# Fitting a minibinder to the helices of a Mediator subunit 11-like protein

A protein surface that mixes hydrocarbon with charge poses a double problem. A binder has to cover the nonpolar parts closely, while leaving polar groups either a partner or access to water. Here that surface belongs to the mediator of RNA polymerase II transcription subunit 11-like protein from Comatulida, and the binder is a 68-residue, three-helix minibinder.

Target sequence: MDDSYERLQKLVSIEKDIAGIVHHAGQAVLELSKDKPIATNAENESKHFLKMLKDVENKLTEQIAYLGQVASGQPHEGSSYLLQKDALMAHHRLRYTTTKLNELQKTCAS

Starting binder: MKEMIRALRKYFKKKPNVPPEVVILVALAAFGEDEEKGEKFTEKAIEIIRKKGKISKEDLEELLKILE

Predicted starting complex, target first:
């Protein structure tokens, strides 16, 4: 089976997970602003979404590690290079996002 | 985003402080829509909390302007 196709499917699934998480967070804020006790619900929701983002980052890290192993064994494949580049760019953005949000959460907890 | 900003301004109009967990959720939503705005929002929020230990409603307004 084509390894590049399987990688692409996994990367697409990861991107969809990220998009869903951030969309749901925006909807959660709208729900919380409806005159209910916002502080308690916001704490639960923020912890939930940050955990979901960490889980997705872990999935992406696994794909990048795999792509690193495949690149070492198959240096001649151009389409594999494009998948590696796309995965690394997505990981950089996600890691940056999760790092900043975790920093914010840590700052809030102090 | 615009609906979220409007709702937050309305909800916190009479409240002196903003729960920091609300700020986390807004930062997450901001990153999803525009990574640059999410970054600027989050860095400013961290700065405010490190200086003051809290987010006032005036601080929230400053943060929301980053997203507009």
């Amino acid at each position: 089976m084509d390894d590049s196709y399987e990688r692409l499917q996994k990367l697409v699934s990861i991107e969809k997970d990220i998009a869903g998480i951030v969309h749901h967070a925006g909807q959660a804020v709208l729900e919380l602003s409806k005159d209910k006790p916002i502080a308690t619900n916001a704490e639960n929701e923020s912890k939930h979404f940050l955990k979901m983002l960490k889980d997705v980052e872990n999935k992406l890290t696994e794909q990048i590690a795999y792509l690193g192993q495949v690149a070492s064994g198959q240096p001649h494949e151009g389409s594999s290079y494009l998948l590696q580049k796309d995965a690394l760019m997505a990981h950089h953005r996600l890691r940056y996002t999760t790092t900043k949000l975790n920093e914010l959460q840590k700052t809030c907890a102090s | 985003m615009k609906e979220m900003i409007r709702a937050l301004r309305k909800y916190f109009k009479k409240k002196p402080n903003v729960p920091p967990e609300v700020v986390i959720l807004v930062a997450l939503a901001a990153f999803g829509e525009d990574e640059e705005k999410g970054e600027k929002f989050t860095e400013k929020a961290i700065e405010i909390i490190r200086k003051k230990g809290k987010i006032s409603k005036e601080d929230l307004e400053e943060l929301l302007k980053i997203l507009e």

All structures and binding outcomes here are computed predictions, and none comes from an experiment. Each round makes one or two substitutions in the working design, the best so far, and is judged against it.

## Helix 2 and the target's nonpolar center

Round 1 makes M4T+L28E, and the variant ranks far worse. In the starting binder, Met4 of helix 1 rests against target Val29, and Leu28 of helix 2 lies among target Ala25, Phe49, Leu53 and Leu101. The variant cannot be placed reliably, so its contacts are unknown. Burying a carboxylate among those side chains would be costly, though shortening Met4 may also matter.

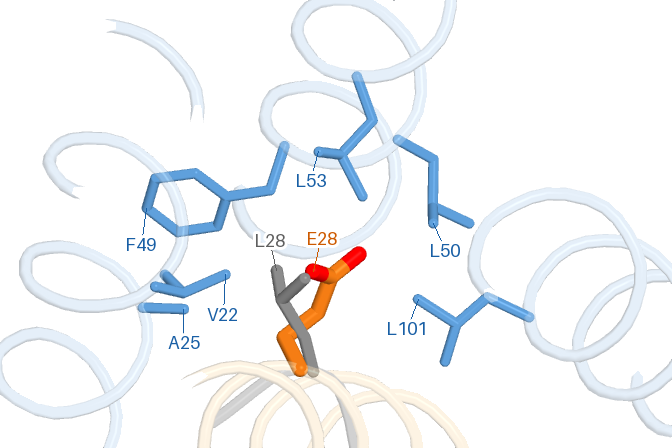
L28E, overlaid on the earlier pose near target Phe49, Leu53 and Leu101, with the old side chain gray, the new one orange and target residues blue. Throughout, dashed lines are the polar contacts of just the one model drawn; the text goes by what most predictions agree on, which may be fewer bonds.

With P20V+L28E in round 2, computed binding goes down sharply. Binder Pro20, at the start of helix 2, normally meets target Cys108, but again no dependable pose emerges. Glu28 is common to both variants, which makes it the likelier cause, although it is never tested alone.

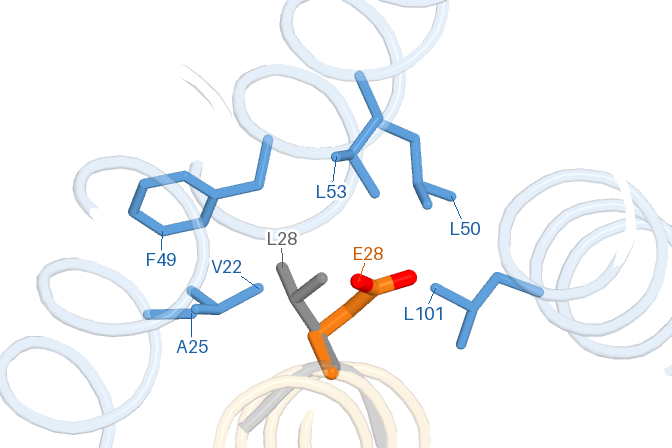
L28E from round 2, superimposed on the earlier pose beside target Ala25, Phe49, Leu53 and Leu101.

Round 3 tries A29V, which is predicted to bind far better. Binder Ala29, in helix 2, only grazes target Val22 and Gly26, whereas valine makes real contact with target Ala25. Binder Leu28 gives up its own contact with Ala25, and binder Val26 leaves target Val29. Small target residues leave room above their helix, and valine's two extra methyl groups probably fill it. A29V enters the working design.

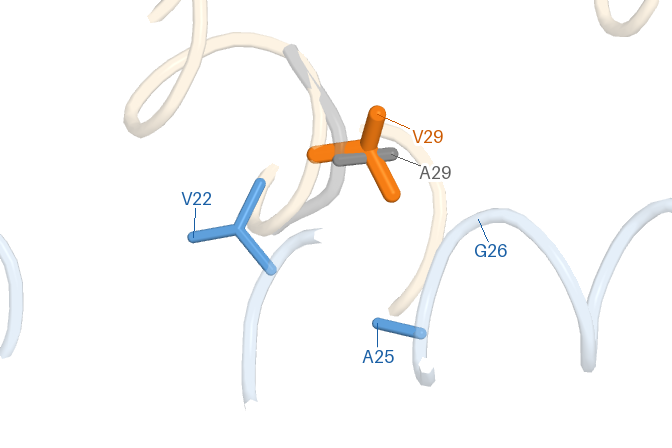
A29V beside target Val22, Ala25 and Gly26.

The pair in round 4, I24Q+L28D, is expected to give a much weaker binder. Ile24 of helix 2 spans target Ser46, Leu50, Leu104, Gln105 and Cys108, while binder Leu28 now sits against target Val22, Phe49, Leu53 and Leu101. The variant has no trustworthy pose. Both substitutions put polar groups in largely nonpolar surroundings, and either could be responsible.

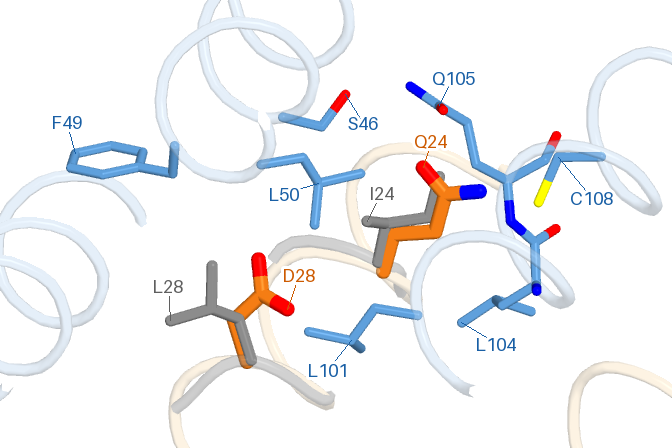
I24Q+L28D, laid over the earlier pose with target Ser46, Phe49, Leu50, Leu101 and Leu104.

## Helix 3 along target Tyr96 and Lys100

E39D, in round 5, leaves computed binding about the same. At this helix 3 position, aspartate touches target Tyr96 and hydrogen-bonds to it just as glutamate does, and binder Glu43 adds contact with target Lys100. Either length of acid seems able to serve the tyrosine. The working design keeps Glu39.

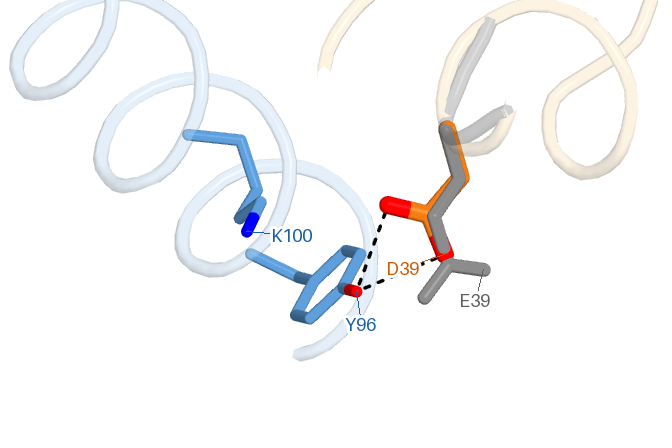
E39D with target Tyr96 and Lys100.

Round 6 introduces T42I, and the design ranks far worse. Binder Thr42, in helix 3, lies against target Lys100 and Leu104; isoleucine keeps Lys100 but trades Leu104 for Leu101. Binder Leu28 loses target Leu101, and binder Phe31 loses target Tyr96 and Lys100. New contacts, from Phe31 to target Leu94 and from binder Glu43 to Tyr96, do not compensate. The larger side chain appears to crowd its neighbors out of place, so extra hydrocarbon is no help without room for it.

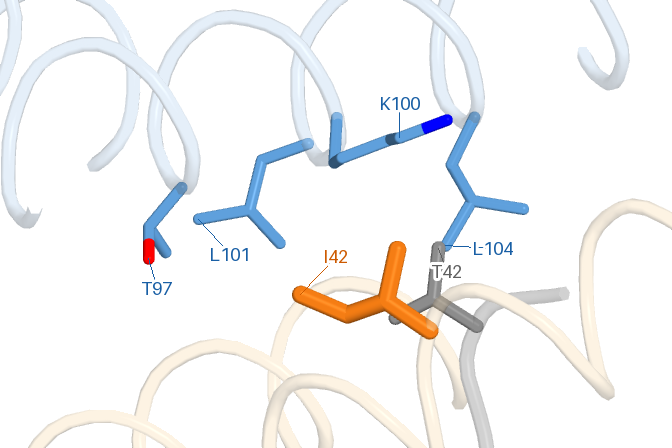
T42I among target Thr97, Lys100, Leu101 and Leu104.

## Helices 1 and 2, from target Ser33 to Phe49

In round 7, I24T+L25A sends computed binding far down. Binder Ile24 normally reaches target Leu50 and Leu104, among others, and its helix 2 neighbor Leu25 covers target Val29, Ala42, Glu45, Ser46 and Phe49. The variant's placement is too uncertain to interpret. Shrinking two adjacent side chains plausibly removes much of the buried surface, but their shares cannot be separated.

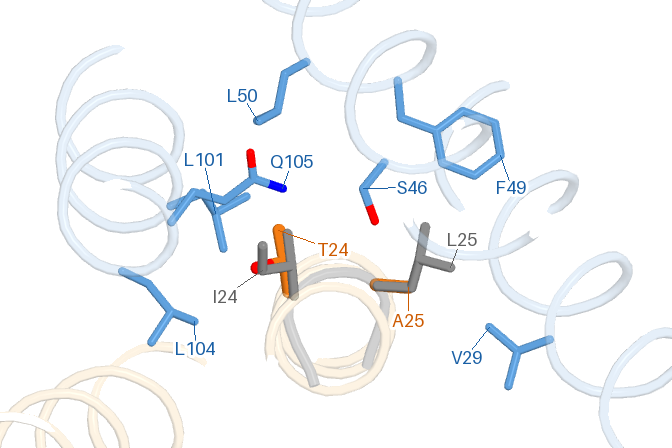
I24T+L25A near target Val29, Ser46, Phe49, Leu50 and Leu104.

Round 8 changes helix 1 with E3W+Y11H, and the result is expected to be a stronger binder. Binder Glu3 touches target Leu30, which tryptophan only brushes. Binder Tyr11 contacts target Ser33, Asp35 and Ile38 and hydrogen-bonds to the backbone of Lys36; the smaller histidine settles on Ser33 and bonds to its backbone instead. Binder Val26 regains target Val29, while binder Phe12 and Val22 lose target Ile38. These contacts do not clearly explain the gain, and neither substitution can take the credit alone. Both are carried forward.

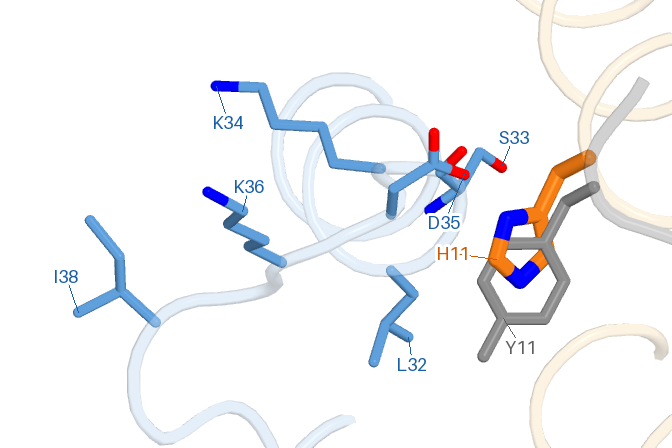
Y11H beside target Ser33, Asp35, Lys36 and Ile38.

L25I, the substitution in round 9, is predicted to bind worse. In helix 2, Leu25 now meets target Glu45, Ser46 and Phe49, and isoleucine keeps these while adding target Ala25 and Val29. More contacts therefore need not mean a better fit. Isoleucine branches closer to the backbone and may sit less comfortably here, but the contacts alone do not show why.

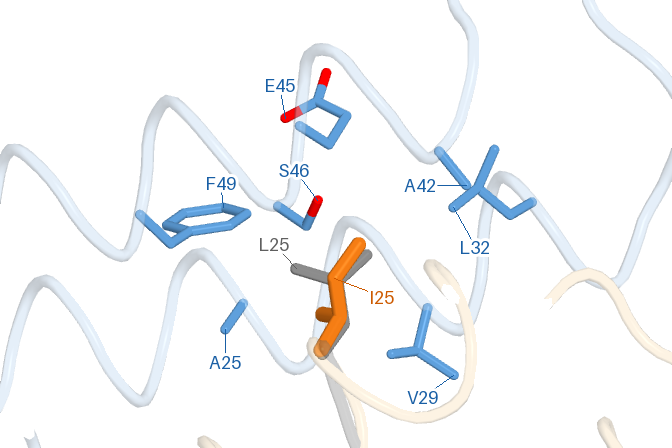
L25I with target Ala25, Val29, Glu45, Ser46 and Phe49.

## The borders of the site, on helices 2 and 3

Round 10 combines E21Q+R50P and ranks far worse. At position 21 in helix 2, glutamine keeps glutamate's contacts with target Ala42, Glu43 and Ser46. In helix 3, Arg50 forms a salt bridge with target Glu103, which proline replaces with a contact to target Thr107. The bridge from binder Glu43 to target Lys100 also disappears, though binder Glu35 gains contact with target Arg93. Proline removes a charge and tends to distort helices, so it is the more suspect of the two.

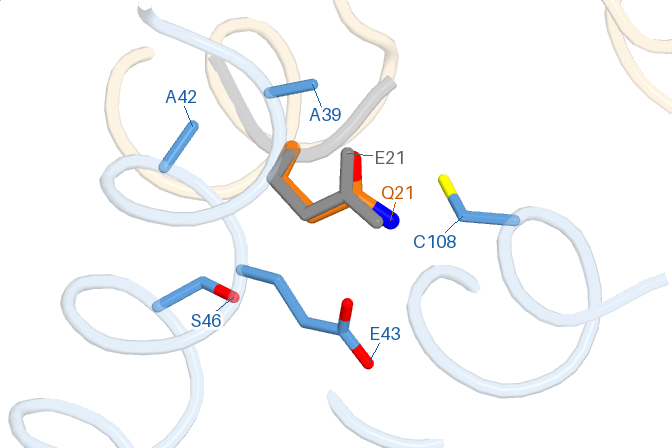
E21Q near target Ala42, Glu43 and Ser46.

For F31V+E43D in round 11, the prediction is a much weaker binder. The ring of Phe31, in helix 2, lies across target Tyr96, Thr97, Lys100 and Leu101, and binder Glu43, in helix 3, pairs with Lys100. No credible complex is obtained. Valine would cover less surface and aspartate might fall short of the lysine, but both explanations remain inferences.

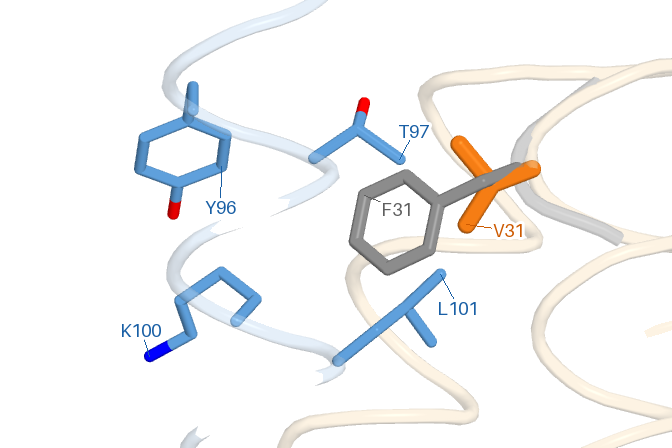
F31V with target Tyr96, Thr97, Lys100 and Leu101.

Computed binding also falls steeply with L25S+E43Y in round 12. Of the contacts that binder Leu25 makes with target Glu45, Ser46 and Phe49, serine retains only Phe49. Binder Tyr43 merely skims target Tyr96 and Lys100, with no salt bridge. Binder His11 and Val22 pick up target Leu32, while binder Leu28 loses target Val22. Nonpolar coverage and a charge pair go together, so both may contribute.

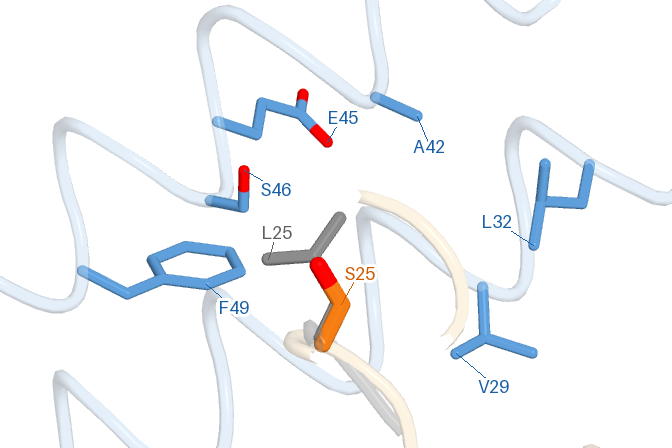
L25S beside target Glu45, Ser46 and Phe49.

Round 13 tests A27F+T42A, which is predicted to bind far worse. Ala27 of helix 2 sits just within reach of target Leu101 and Leu104, and Thr42 of helix 3 contacts target Lys100 and Leu104. The variant finds no reliable pose. A phenyl ring may be too large for that gap, and alanine may leave a hollow where threonine was. Unlike in round 3, enlarging a lightly engaged alanine brings no gain, at least in this pairing.

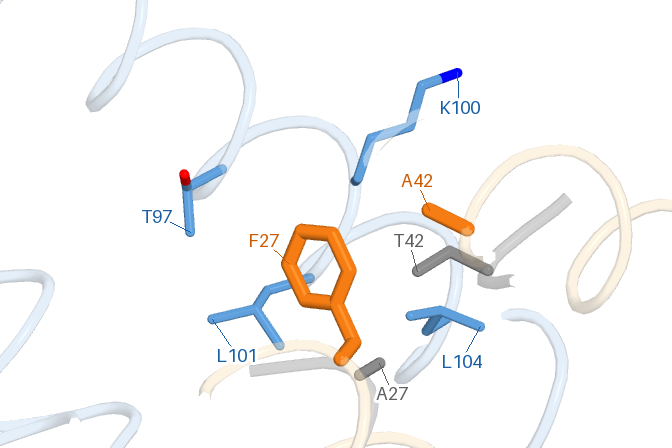
A27F+T42A near target Thr97, Lys100, Leu101 and Leu104.

## Around target Leu32, Arg93 and Glu103

With V22L+E39D, round 14 ranks better. Binder Val22, in helix 2, hardly reaches target Leu32 and Ala42, whereas leucine presses against target Val29 and Leu32. Binder Asp39 preserves the hydrogen bond to target Tyr96. Binder His11, Phe12 and Glu43 gain contact with target Lys34, Ser33 and Lys100, respectively. Because E39D alone made little difference in an earlier working design, leucine's longer reach is the likelier source of the gain. The working design takes both substitutions.

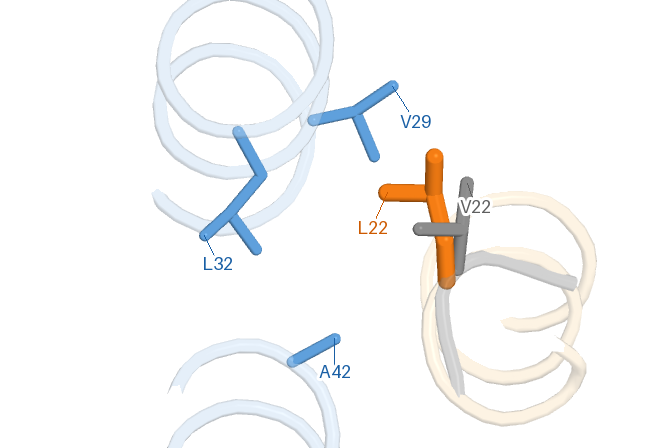
V22L with target Val29, Leu32 and Ala42.

Round 15 alters helix 3 with E35F+I46V, and predicted binding is essentially unchanged. Binder Glu35 gives up a salt bridge with target Arg93, but phenylalanine lies against Arg93 and Tyr96. Binder Val46 touches target Glu103 and Leu104, as isoleucine does. Both positions may be tolerant, or a gain at one may cancel a loss at the other. Neither substitution is kept.

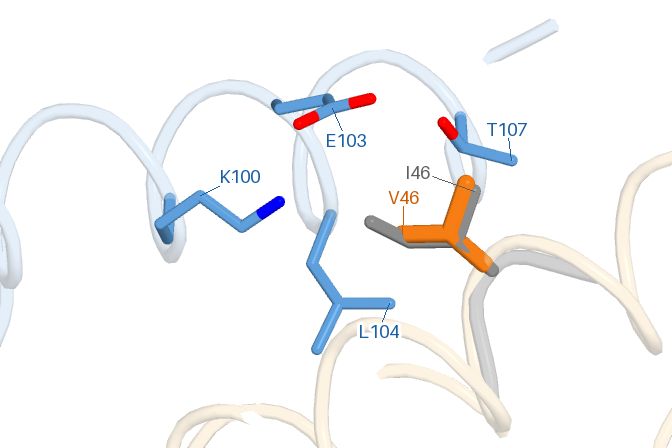
I46V beside target Glu103, Leu104 and Thr107.

R50I, in round 16, is expected to make a far weaker binder. The helix 3 salt bridge from Arg50 to target Glu103 is lost, and isoleucine offers only a glancing contact with target Thr107. Binder Leu28 also shifts from target Val22 to Ala25. Since this substitution stands alone, it supports the reading of round 10: the arginine's reach and positive charge probably matter, quite apart from proline's effect on a helix.

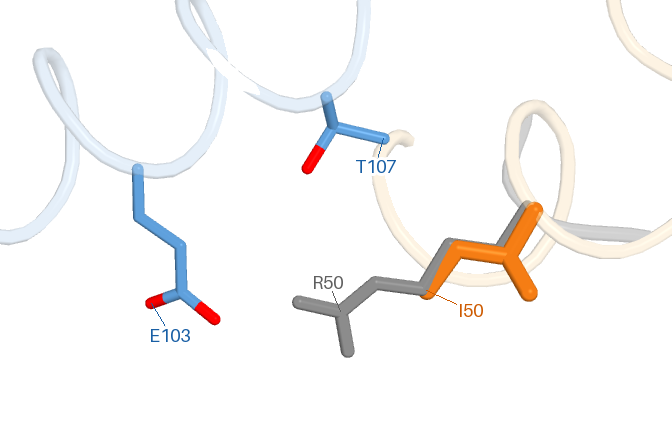
R50I with target Glu103 and Thr107.

## What this target wants from a binder

The best design overall is that of round 14, carrying E3W+Y11H+V22L+A29V+E39D. It ranks far better than the starting binder, and its interface is predicted with confidence.

Final binder: MKWMIRALRKHFKKKPNVPPELVILVALVAFGEDEEKGDKFTEKAIEIIRKKGKISKEDLEELLKILE

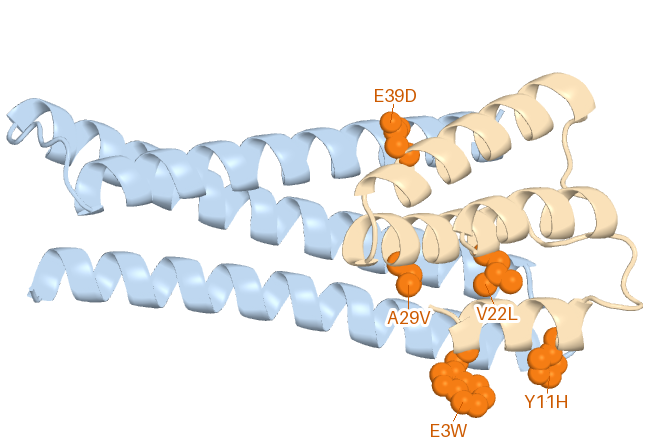
The final complex, with the target pale blue, the binder pale orange and the side chains that differ from the start as orange spheres.

The predictions favor a closely fitted nonpolar face on binder helix 2. Ile24, Leu25, Leu28 and Phe31 cover the surface built around target Phe49, Leu50, Leu53, Leu101 and Leu104. Every variant that makes one of them smaller or polar ranks far worse, although always with a second substitution present. At position 25, leucine is preferred even to isoleucine. Modest growth is favored where there is room: valine at binder position 29 and, less certainly, leucine at 22.

On helix 3, the predictions favor arginine at 50 for target Glu103 and, on evidence from paired substitutions, glutamate at 43 for target Lys100. Either acid serves at 39, opposite target Tyr96, and the compact threonine suits 42. On helix 1, Met4 and Leu8 cover target Val29, while Trp3 and His11 are supported only as a pair.

The changes to avoid, by these predictions, are an acid in the nonpolar center, loss of the charge pairs with target Lys100 and Glu103, and added bulk at binder position 42 and possibly 27, next to target Leu101 and Leu104.